# A minibinder against Entamoeba proteasome assembly chaperone 3

Target, proteasome assembly chaperone 3 from Entamoeba: MEVKYQQIKHLNKKYLIQMIILEKEIIVVIQYKNSNELNGLSLSQKTVEQLPSTTQLYGDVLDSESQSLSQLFSMKLKKRVTVSCNVTFDMFDDSKAFVSSQILQFLS

Starting minibinder, 65 residues: SAIENVVKSVFEIWKSAVPNVPKGEYDRLEKAVRGLAEEIMEDFDEENKKIVQEALEEFVKALKQ

A model of the two together, with the target as the first chain:
Amino acid sequence: MEVKYQQIKHLNKKYLIQMIILEKEIIVVIQYKNSNELNGLSLSQKTVEQLPSTTQLYGDVLDSESQSLSQLFSMKLKKRVTVSCNVTFDMFDDSKAFVSSQILQFLS
Amino acid sequence: SAIENVVKSVFEIWKSAVPNVPKGEYDRLEKAVRGLAEEIMEDFDEENKKIVQEALEEFVKALKQ
């Protein structure tokens, strides 16, 4: 069992990434630094099928960030991954791609 | 310890967000956070389990205020 803590700056925004690495799963919490929002919590696990199995544990039906990131991380890491993404990424910049790639690099 | 710091930070942030959570979502949120805490504790030793249990109890108290 291991924990990791990472601060990321991108496009004048500061993110706090907190990671709990367990034997059979990984938990990732993403937020703006100094924020106290709780927008979502989703779990994904890679299956024999092309798409992972995803369960929304908490959040608005329209909260896609926790769901999509849990799917991406589960596929890349071949583990069960639970994500609480409490930021909304701008669809017109590369923030989501940048932050997600930094997390994957830190977890590899 | 780094474990204590991360666990406390996560739960304190979530606890401070409780006032913004719709009351109709409190039971669902409690179940989700309890389930997650139990998964974390399965991998922890007894001292770290206690840290998670105390953080969880403080979070649940916030839901019931």
């Amino acid at each position: 069992m291991e924990v990791k803590y990472q601060q990321i700056k991108h496009l004048n925004k500061k993110y706090l990434i907190q990671m709990i690495i367990l034997e059979k799963e990984i938990i990732v919490v993403i937020q703006y630094k100094n924020s106290n929002e709780l927008n979502g919590l989703s779990l994904s696990q890679k299956t024999v099928e092309q798409l992972p199995s995803t369960t929304q544990l908490y959040g608005d039906v329209l909260d896609s960030e926790s769901q999509s990131l849990s799917q991406l991380f589960s596929m890349k890491l071949k583990k069960r991954v639970t994500v609480s993404c409490n930021v909304t990424f701008d669809m017109f910049d590369d923030s989501k791609a940048f932050v997600s790639s930094q997390i994957l690099q830190f977890l590899s | 310890s780094a474990i204590e710091n991360v666990v406390k930070s996560v739960f304190e942030i979530w606890k401070s967000a409780v006032p913004n959570v719709p009351k109709g979502e409190y039971d669902r949120l409690e179940k989700a956070v309890r389930g997650l805490a139990e998964e974390i504790m399965e991998d922890f030793d007894e001292e770290n389990k206690k840290i998670v249990q105390e953080a969880l109890e403080e979070f649940v108290k916030a839901l019931k205020q």

The site is a sheet of target strands with a hydrophobic middle that includes Ile20, Ile27, Val29, Leu41 and Leu57. On one side lie the target's Met1 and Val3, its Leu22–Lys24 loop, and the charged Glu25 and Arg80. On the other lie its Asn36–Leu38 loop and Tyr58. The binder lays its first two helices across this surface.

All structures and outcomes here express how a structure prediction model sees the interface, and none comes from an experiment. Each mutant is made from, and compared with, the parent sequence, meaning the best design so far.

## Near the target's N terminus and Leu22 loop

What does p.Ile3Phe do at the start of the binder's first helix?

Prediction: The mutant ranks far worse. In the parent sequence, binder Ile3 rests against target Met1 and Val3. With phenylalanine there, the binder cannot be placed reliably, so there are no new contacts to explain the drop. Keeping a side chain hydrophobic does not guarantee that a substitution is tolerated.

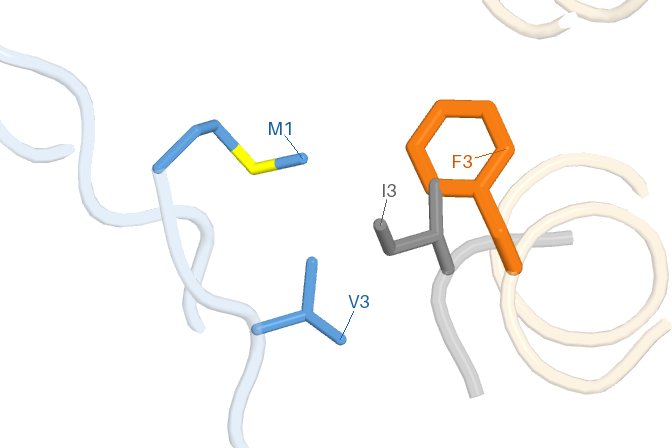
The p.Ile3Phe mutant is laid onto the parent's pose, with the old side chain gray, the new one orange, and target Met1 and Val3 blue. The close-ups each come from a single predicted structure, whose polar contacts are dashed; the text goes by what most predictions agree on, which may be fewer bonds.

How does p.Val6Arg + p.Asp43Asn + p.Phe44Ile fare?

Prediction: It is expected to be a weaker binder. In the parent, binder Val6 meets target Val3 and binder Phe44 meets target Met1, while binder Asp43 touches target Leu22 and hydrogen-bonds to the Glu23 backbone. The mutant's position is uncertain. A charge replacing a hydrophobic contact could be costly, but the three effects cannot be separated.

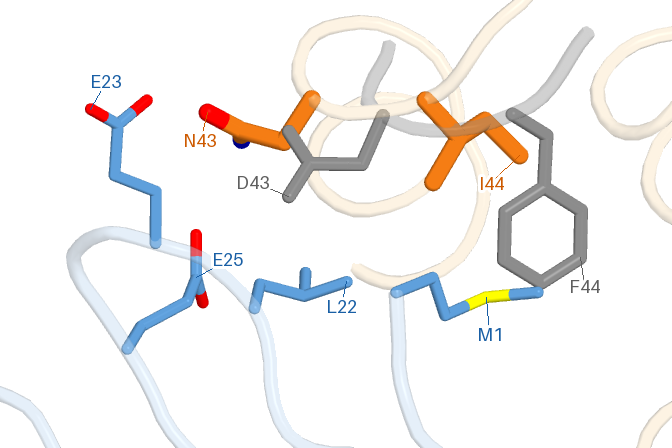
Substitutions p.Asp43Asn + p.Phe44Ile appear with target Met1, Leu22, Glu23 and Glu25.

What follows from p.Ile40Leu in the second helix?

Prediction: The substitution is predicted to be harmful. Binder Ile40 lies against target Ile27, and the leucine version has no dependable placement. The two side chains are the same size but branch at different carbons, which suggests that shape matters here.

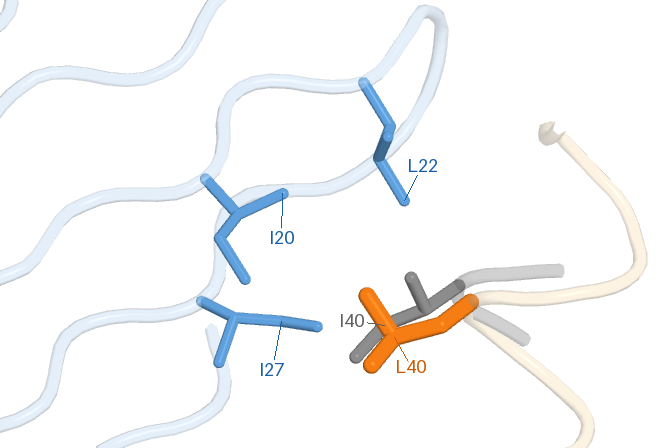
Substitution p.Ile40Leu is shown beside target Ile20, Leu22 and Ile27.

## The face of the sheet

Where does p.Val10His + p.Leu29Trp + p.Glu39Gln rank?

Prediction: It ranks far worse. Binder Val10 normally sits on target Gln18 and Val29, binder Leu29 contacts target Leu38 and Tyr58, and binder Glu39 forms a salt bridge with target Arg80. No clear binding arrangement emerges for the mutant. Crowding by the new rings and loss of the charge pair are both plausible causes.

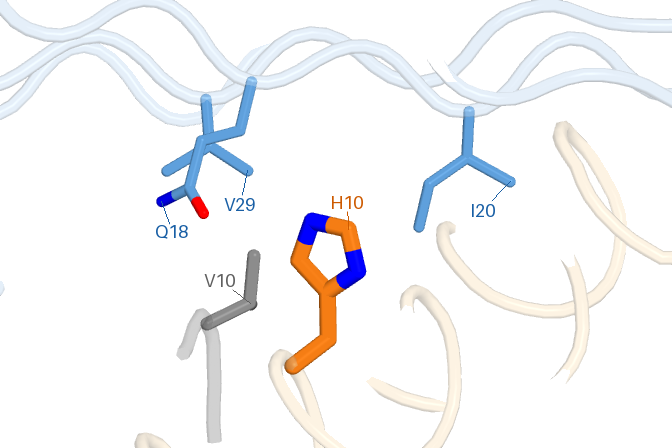
Substitution p.Val10His is overlaid on the parent's pose near target Gln18, Ile20 and Val29.

What is the effect of p.Val10Tyr alone?

Prediction: The mutant is expected to be a much weaker binder. The compact valine's fit against target Gln18 and Val29 gives way to an unresolved interface. Since nothing else changes, a reasonable inference is that binder position 10 lacks room for a large ring with a polar tip.

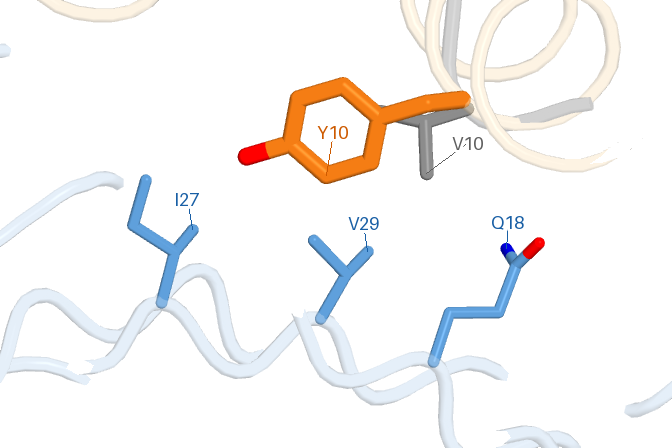
Substitution p.Val10Tyr is overlaid on the parent's pose with target Gln18, Ile27 and Val29.

How does p.Ala32Leu, midway along the second helix, compare with the parent sequence?

Prediction: It is predicted to be strongly deleterious. Binder Ala32 touches target Leu57, and the mutant cannot be positioned with confidence. An interface alanine often marks a close approach between backbones, so a longer side chain may hold the helix off the sheet.

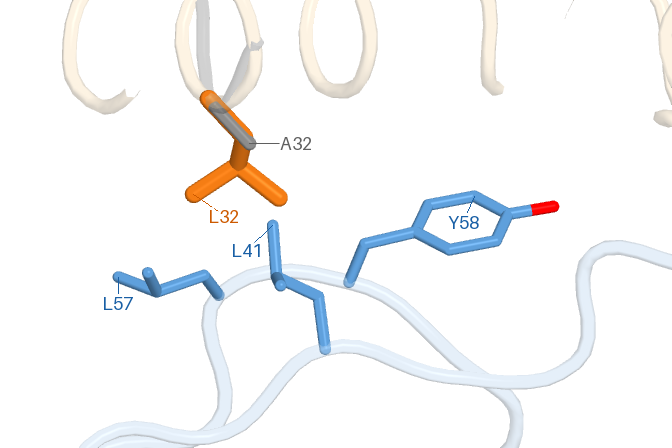
Substitution p.Ala32Leu is superimposed on the parent's pose by target Leu41, Leu57 and Tyr58.

## The charged edge

What happens with p.Asp43Arg at the end of the second helix?

Prediction: The mutant ranks worse. Binder Asp43 sits near the like charge of target Glu23, but also hydrogen-bonds to that residue's backbone. With arginine, the pose is uncertain. Arginine removes the repulsion yet cannot accept a hydrogen bond through its side chain, which may matter more.

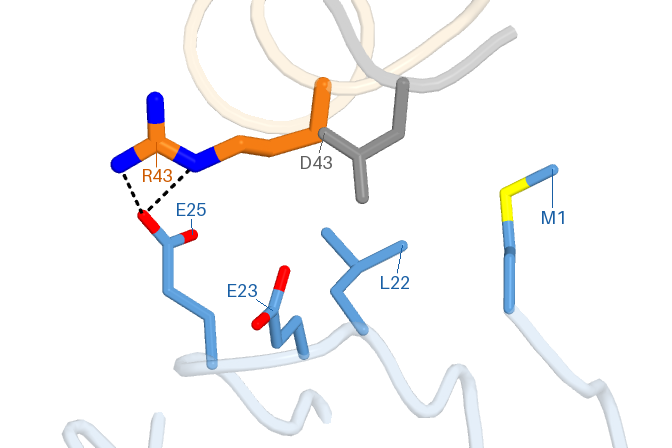
Substitution p.Asp43Arg is drawn with target Met1, Leu22, Glu23 and Glu25.

What comes of p.Ile3Phe + p.Glu39Arg + p.Asp43Glu?

Prediction: This mutant is expected to be a much stronger binder, and it becomes the parent sequence. Binder Phe3 keeps the contacts with target Met1 and Val3. Binder Arg39 forms a salt bridge with target Glu25, which previously faced a like charge, although target Arg80 now faces one instead. Binder Glu43, longer than aspartate, lies against target Leu22 and Glu23 and hydrogen-bonds to the backbones of Glu23 and Lys24.

Because p.Ile3Phe alone ranks far worse, the gain probably depends on one or both charged substitutions, but their shares are unknown. All three carry forward.

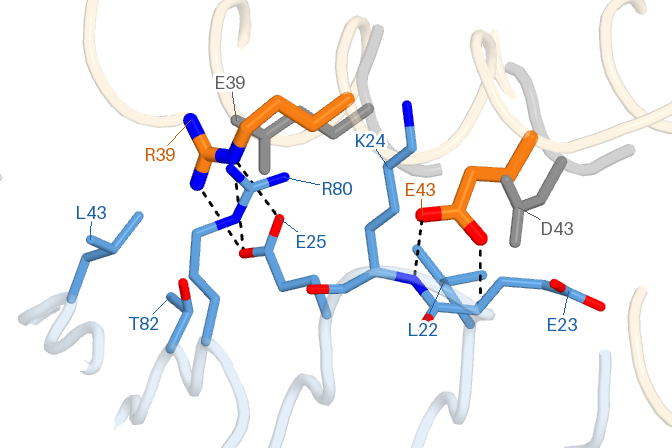
Substitutions p.Glu39Arg + p.Asp43Glu appear with target Leu22 through Glu25, Arg80 and Thr82.

## From target Tyr58 to the central strands

How does p.Val21Ala + p.Glu25Asp + p.Ala32Leu affect this parent?

Prediction: The combination is predicted to be very harmful. Binder Val21 and Glu25 only graze target Tyr58; Ala21 still does, while Asp25 has no stable contact. Binder Leu32 reaches target Leu41 as well as Leu57. Some contacts appear elsewhere, but binder Trp14, Ala17 and Arg28 lose their packing against target Val29, Glu37 and Tyr58, respectively. Bulk at position 32 may shift the binder, which would fit the result for p.Ala32Leu alone.

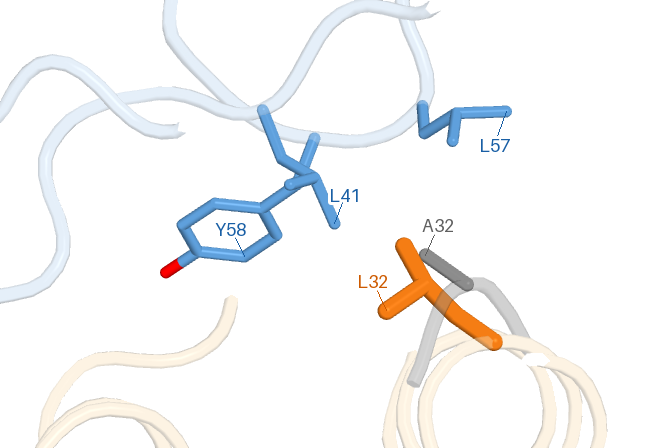
Substitution p.Ala32Leu is shown with target Leu41, Leu57 and Tyr58.

What does p.Ile13Leu do in the first helix?

Prediction: It ranks worse. Either side chain touches target Gln31 and Asn36, so the local contacts do not explain the result. Elsewhere, binder Trp14 and Ala17 lose contact with target Val29 and Glu37, and binder Arg28 loses a hydrogen bond to the target Leu57 backbone. The altered branching may change how the helices sit.

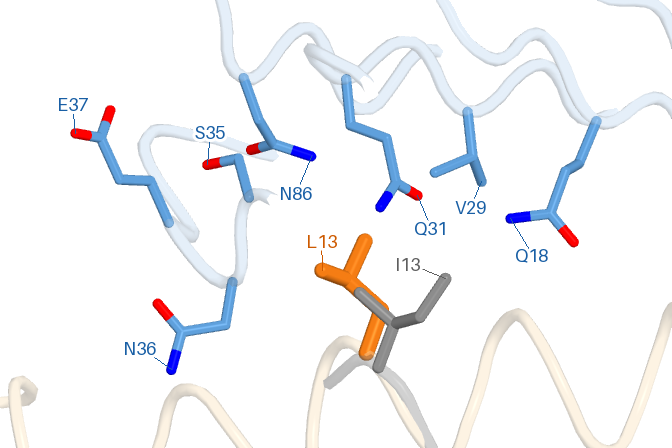
Substitution p.Ile13Leu appears among target residues including Val29, Gln31, Asn36 and Glu37.

How does p.Val10Ile fare?

Prediction: It is predicted to be beneficial and joins the parent sequence. Binder Ile10 retains valine's contacts with target Gln18 and Val29 and also reaches Ile20. One extra carbon seems to fill spare hydrophobic space while preserving valine's branching, whereas tyrosine presumably exceeds that space.

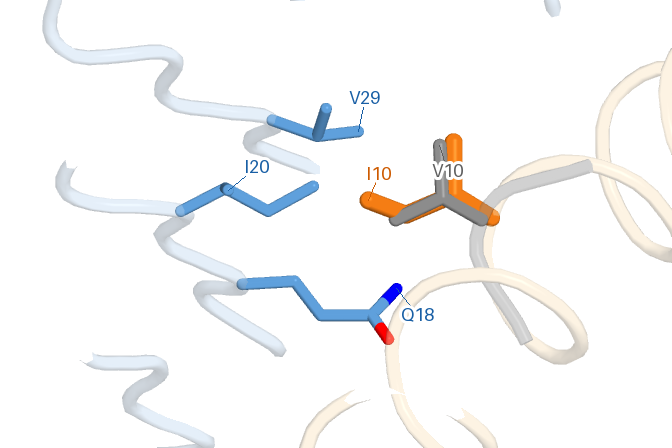
Substitution p.Val10Ile is drawn beside target Gln18, Ile20 and Val29.

## The rim of the site

What is the effect of p.Phe44Leu, in the loop after the second helix?

Prediction: The mutant ranks better and becomes the parent sequence. Binder Phe44 presses against target Met1 and Leu22, which Leu44 merely brushes. However, binder Leu36 gains contact with target Leu41, and binder Arg39 gains a hydrogen bond to target Thr82. Binder Glu43 shifts its packing from target Glu23 to Lys24, leaving the charge of Glu23 behind. The smaller residue may let the neighboring helix settle more favorably.

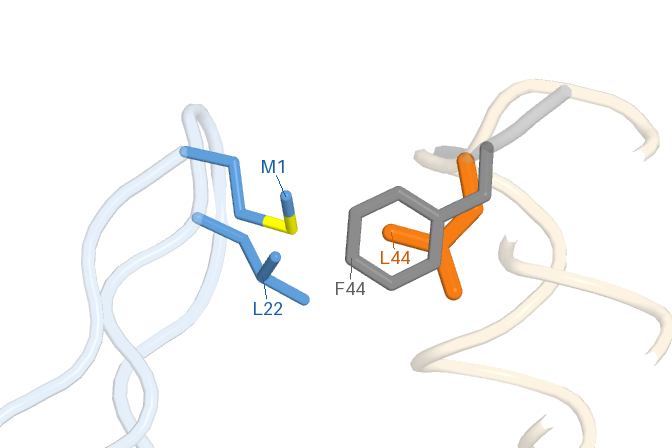
Substitution p.Phe44Leu is shown near target Met1 and Leu22.

What follows from p.Arg28Ser, early in the second helix?

Prediction: It is predicted to be neutral, and the parent sequence keeps arginine. Binder Arg28 lies along target Tyr58 and hydrogen-bonds to the Gly59 backbone, whereas serine only skims target Leu57 and Tyr58. The arginine's contacts apparently add little, perhaps because water competes for polar groups at the rim.

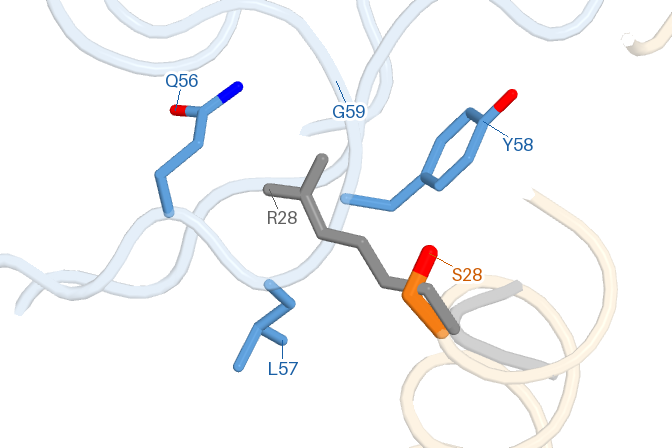
Substitution p.Arg28Ser appears with target Gln56, Leu57, Tyr58 and Gly59.

## Along the two contacting helices

Where does p.Val7Lys + p.Leu29Met + p.Leu36Glu rank?

Prediction: It ranks far worse, with no trustworthy pose. In the parent, binder Val7 lightly contacts target Ile20, binder Leu29 meets target Leu38 and Tyr58, and binder Leu36 nestles among target Ile27, Leu41 and Thr82. Burying a charge is costly, making Glu36 a likely contributor, though its effect is not isolated.

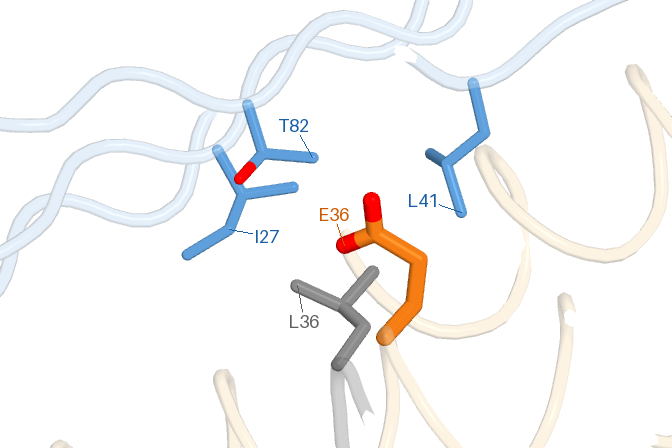
Substitution p.Leu36Glu is laid onto the parent's pose with target Ile27, Leu41 and Thr82.

What happens with p.Trp14Tyr + p.Leu36Phe + p.Arg39His?

Prediction: The mutant is expected to be a much weaker binder. Binder Tyr14 keeps tryptophan's contact with target Leu38 but loses Val29, while binder Phe36 has the same partners as leucine. Binder His39 touches target Glu25 and hydrogen-bonds to Arg80, giving up the Glu25 salt bridge and the Thr82 hydrogen bond.

Binder Phe3 and Val6 gain contact with target Ile20, but binder Ile10, Ala17 and Leu29 part from target Gln18, Glu37 and Leu38, respectively. With changes this widespread, no single substitution can be blamed.

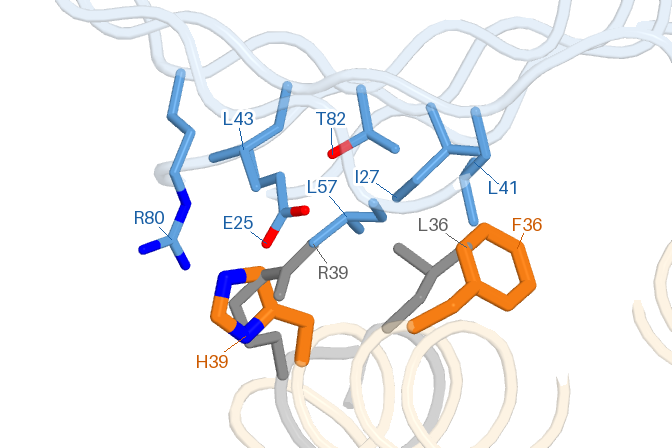
Substitutions p.Leu36Phe + p.Arg39His appear with target Glu25, Ile27, Leu41, Arg80 and Thr82.

How does p.Ile40Met compare with the parent sequence?

Prediction: It is predicted to be harmless, ranking about the same, and is not carried forward. Binder Met40 keeps the contacts with target Leu22 and Ile27 and adds Ile20. Gains elsewhere, such as binder Ala17 meeting target Leu38, may be offset by binder Leu36 losing target Leu41. Flexible methionine may adapt where leucine does not, although those mutants have different parents.

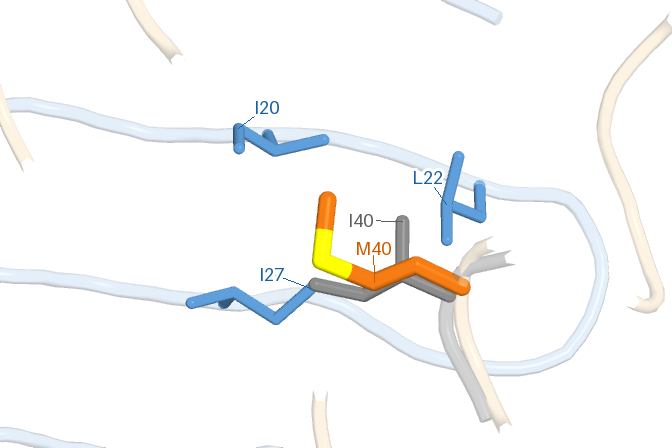
Substitution p.Ile40Met is drawn with target Ile20, Leu22 and Ile27.

What comes of p.Ile10Lys + p.Arg28Met + p.Ala32Val?

Prediction: The combination is predicted to be highly deleterious, and the binder's placement is unclear. Lysine brings a charge to where binder Ile10 meets target Gln18, Ile20 and Val29. Valine adds bulk opposite target Leu57, and methionine lacks the group that bonds to the target Gly59 backbone. Since binder position 28 tolerates serine, positions 10 and 32 are the likelier causes.

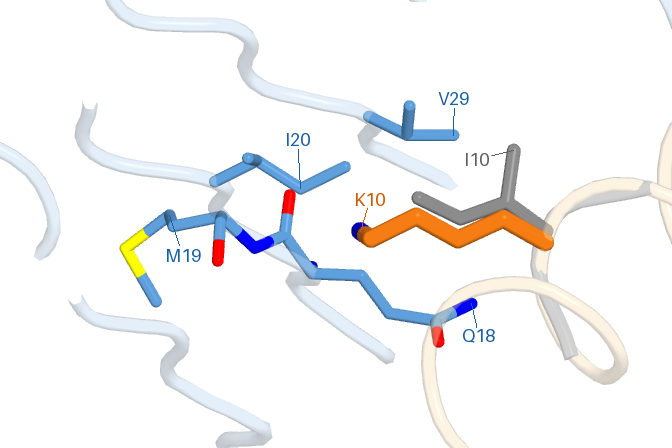
Substitution p.Ile10Lys is superimposed on the parent's pose near target Gln18, Met19, Ile20 and Val29.

What does p.Phe3Tyr + p.Ile13Val + p.Glu43Ile do?

Prediction: It ranks far worse, and no reliable complex emerges. In the parent, binder Phe3 covers target Met1 and Val3, binder Ile13 meets target Gln31, and binder Glu43 hydrogen-bonds to the target backbone at Glu23, Lys24 and Glu25. An isoleucine side chain cannot make those bonds, though the added hydroxyl at position 3 and the shorter residue at 13 may also contribute.

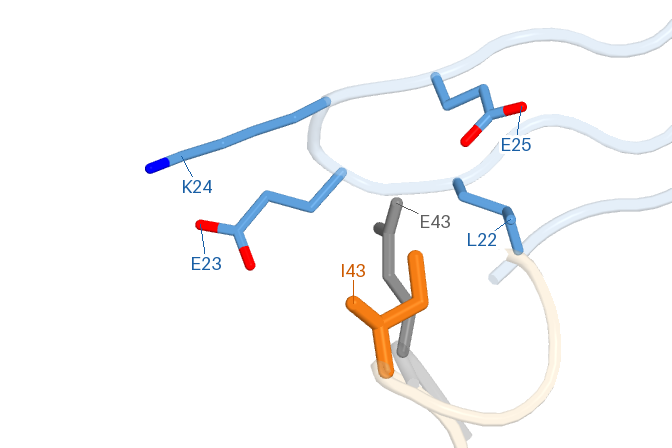
Substitution p.Glu43Ile is shown beside target Leu22, Glu23, Lys24 and Glu25.

## The whole interface

The best design carries p.Ile3Phe + p.Val10Ile + p.Glu39Arg + p.Asp43Glu + p.Phe44Leu. It ranks far better than the start, and its interface is predicted with confidence.

Final sequence: SAFENVVKSIFEIWKSAVPNVPKGEYDRLEKAVRGLAERIMEELDEENKKIVQEALEEFVKALKQ

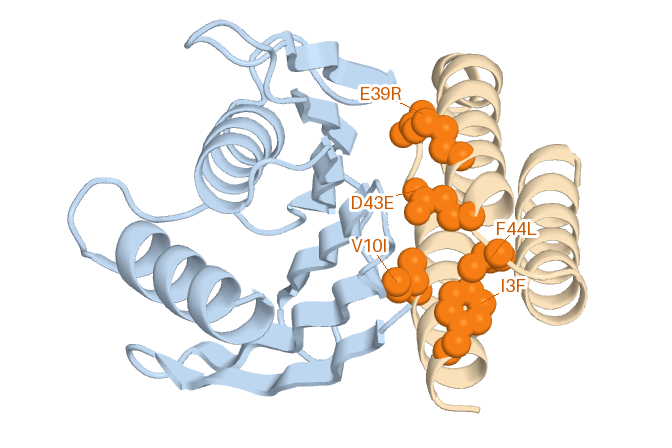
The final complex shows the target in pale blue and the binder in pale orange, with side chains that differ from the start as orange spheres.

The predictions favor closely sized hydrophobic side chains over the target's sheet. These are binder Ile10 against target Ile20 and Val29, Trp14 against target Val29 and Leu38, Leu29 against target Leu38 and Tyr58, and Leu36 and Ile40 around target Ile27. A small alanine is preferred at binder position 32, opposite target Leu57.

At the charged edge, they favor binder Arg39 pairing with target Glu25 and binder Glu43 bonding to the target's loop backbone, a combination assessed together with Phe3. Leucine is preferred to phenylalanine at binder position 44, while serine at 28 and methionine at 40 are tolerated.

They disfavor tyrosine at binder position 10, added bulk at 32, arginine at 43, and leucine in place of isoleucine at 13 or 40. Less directly, the combined mutants argue against burying a charge at 10 or 36 and against removing the carboxylate at 43.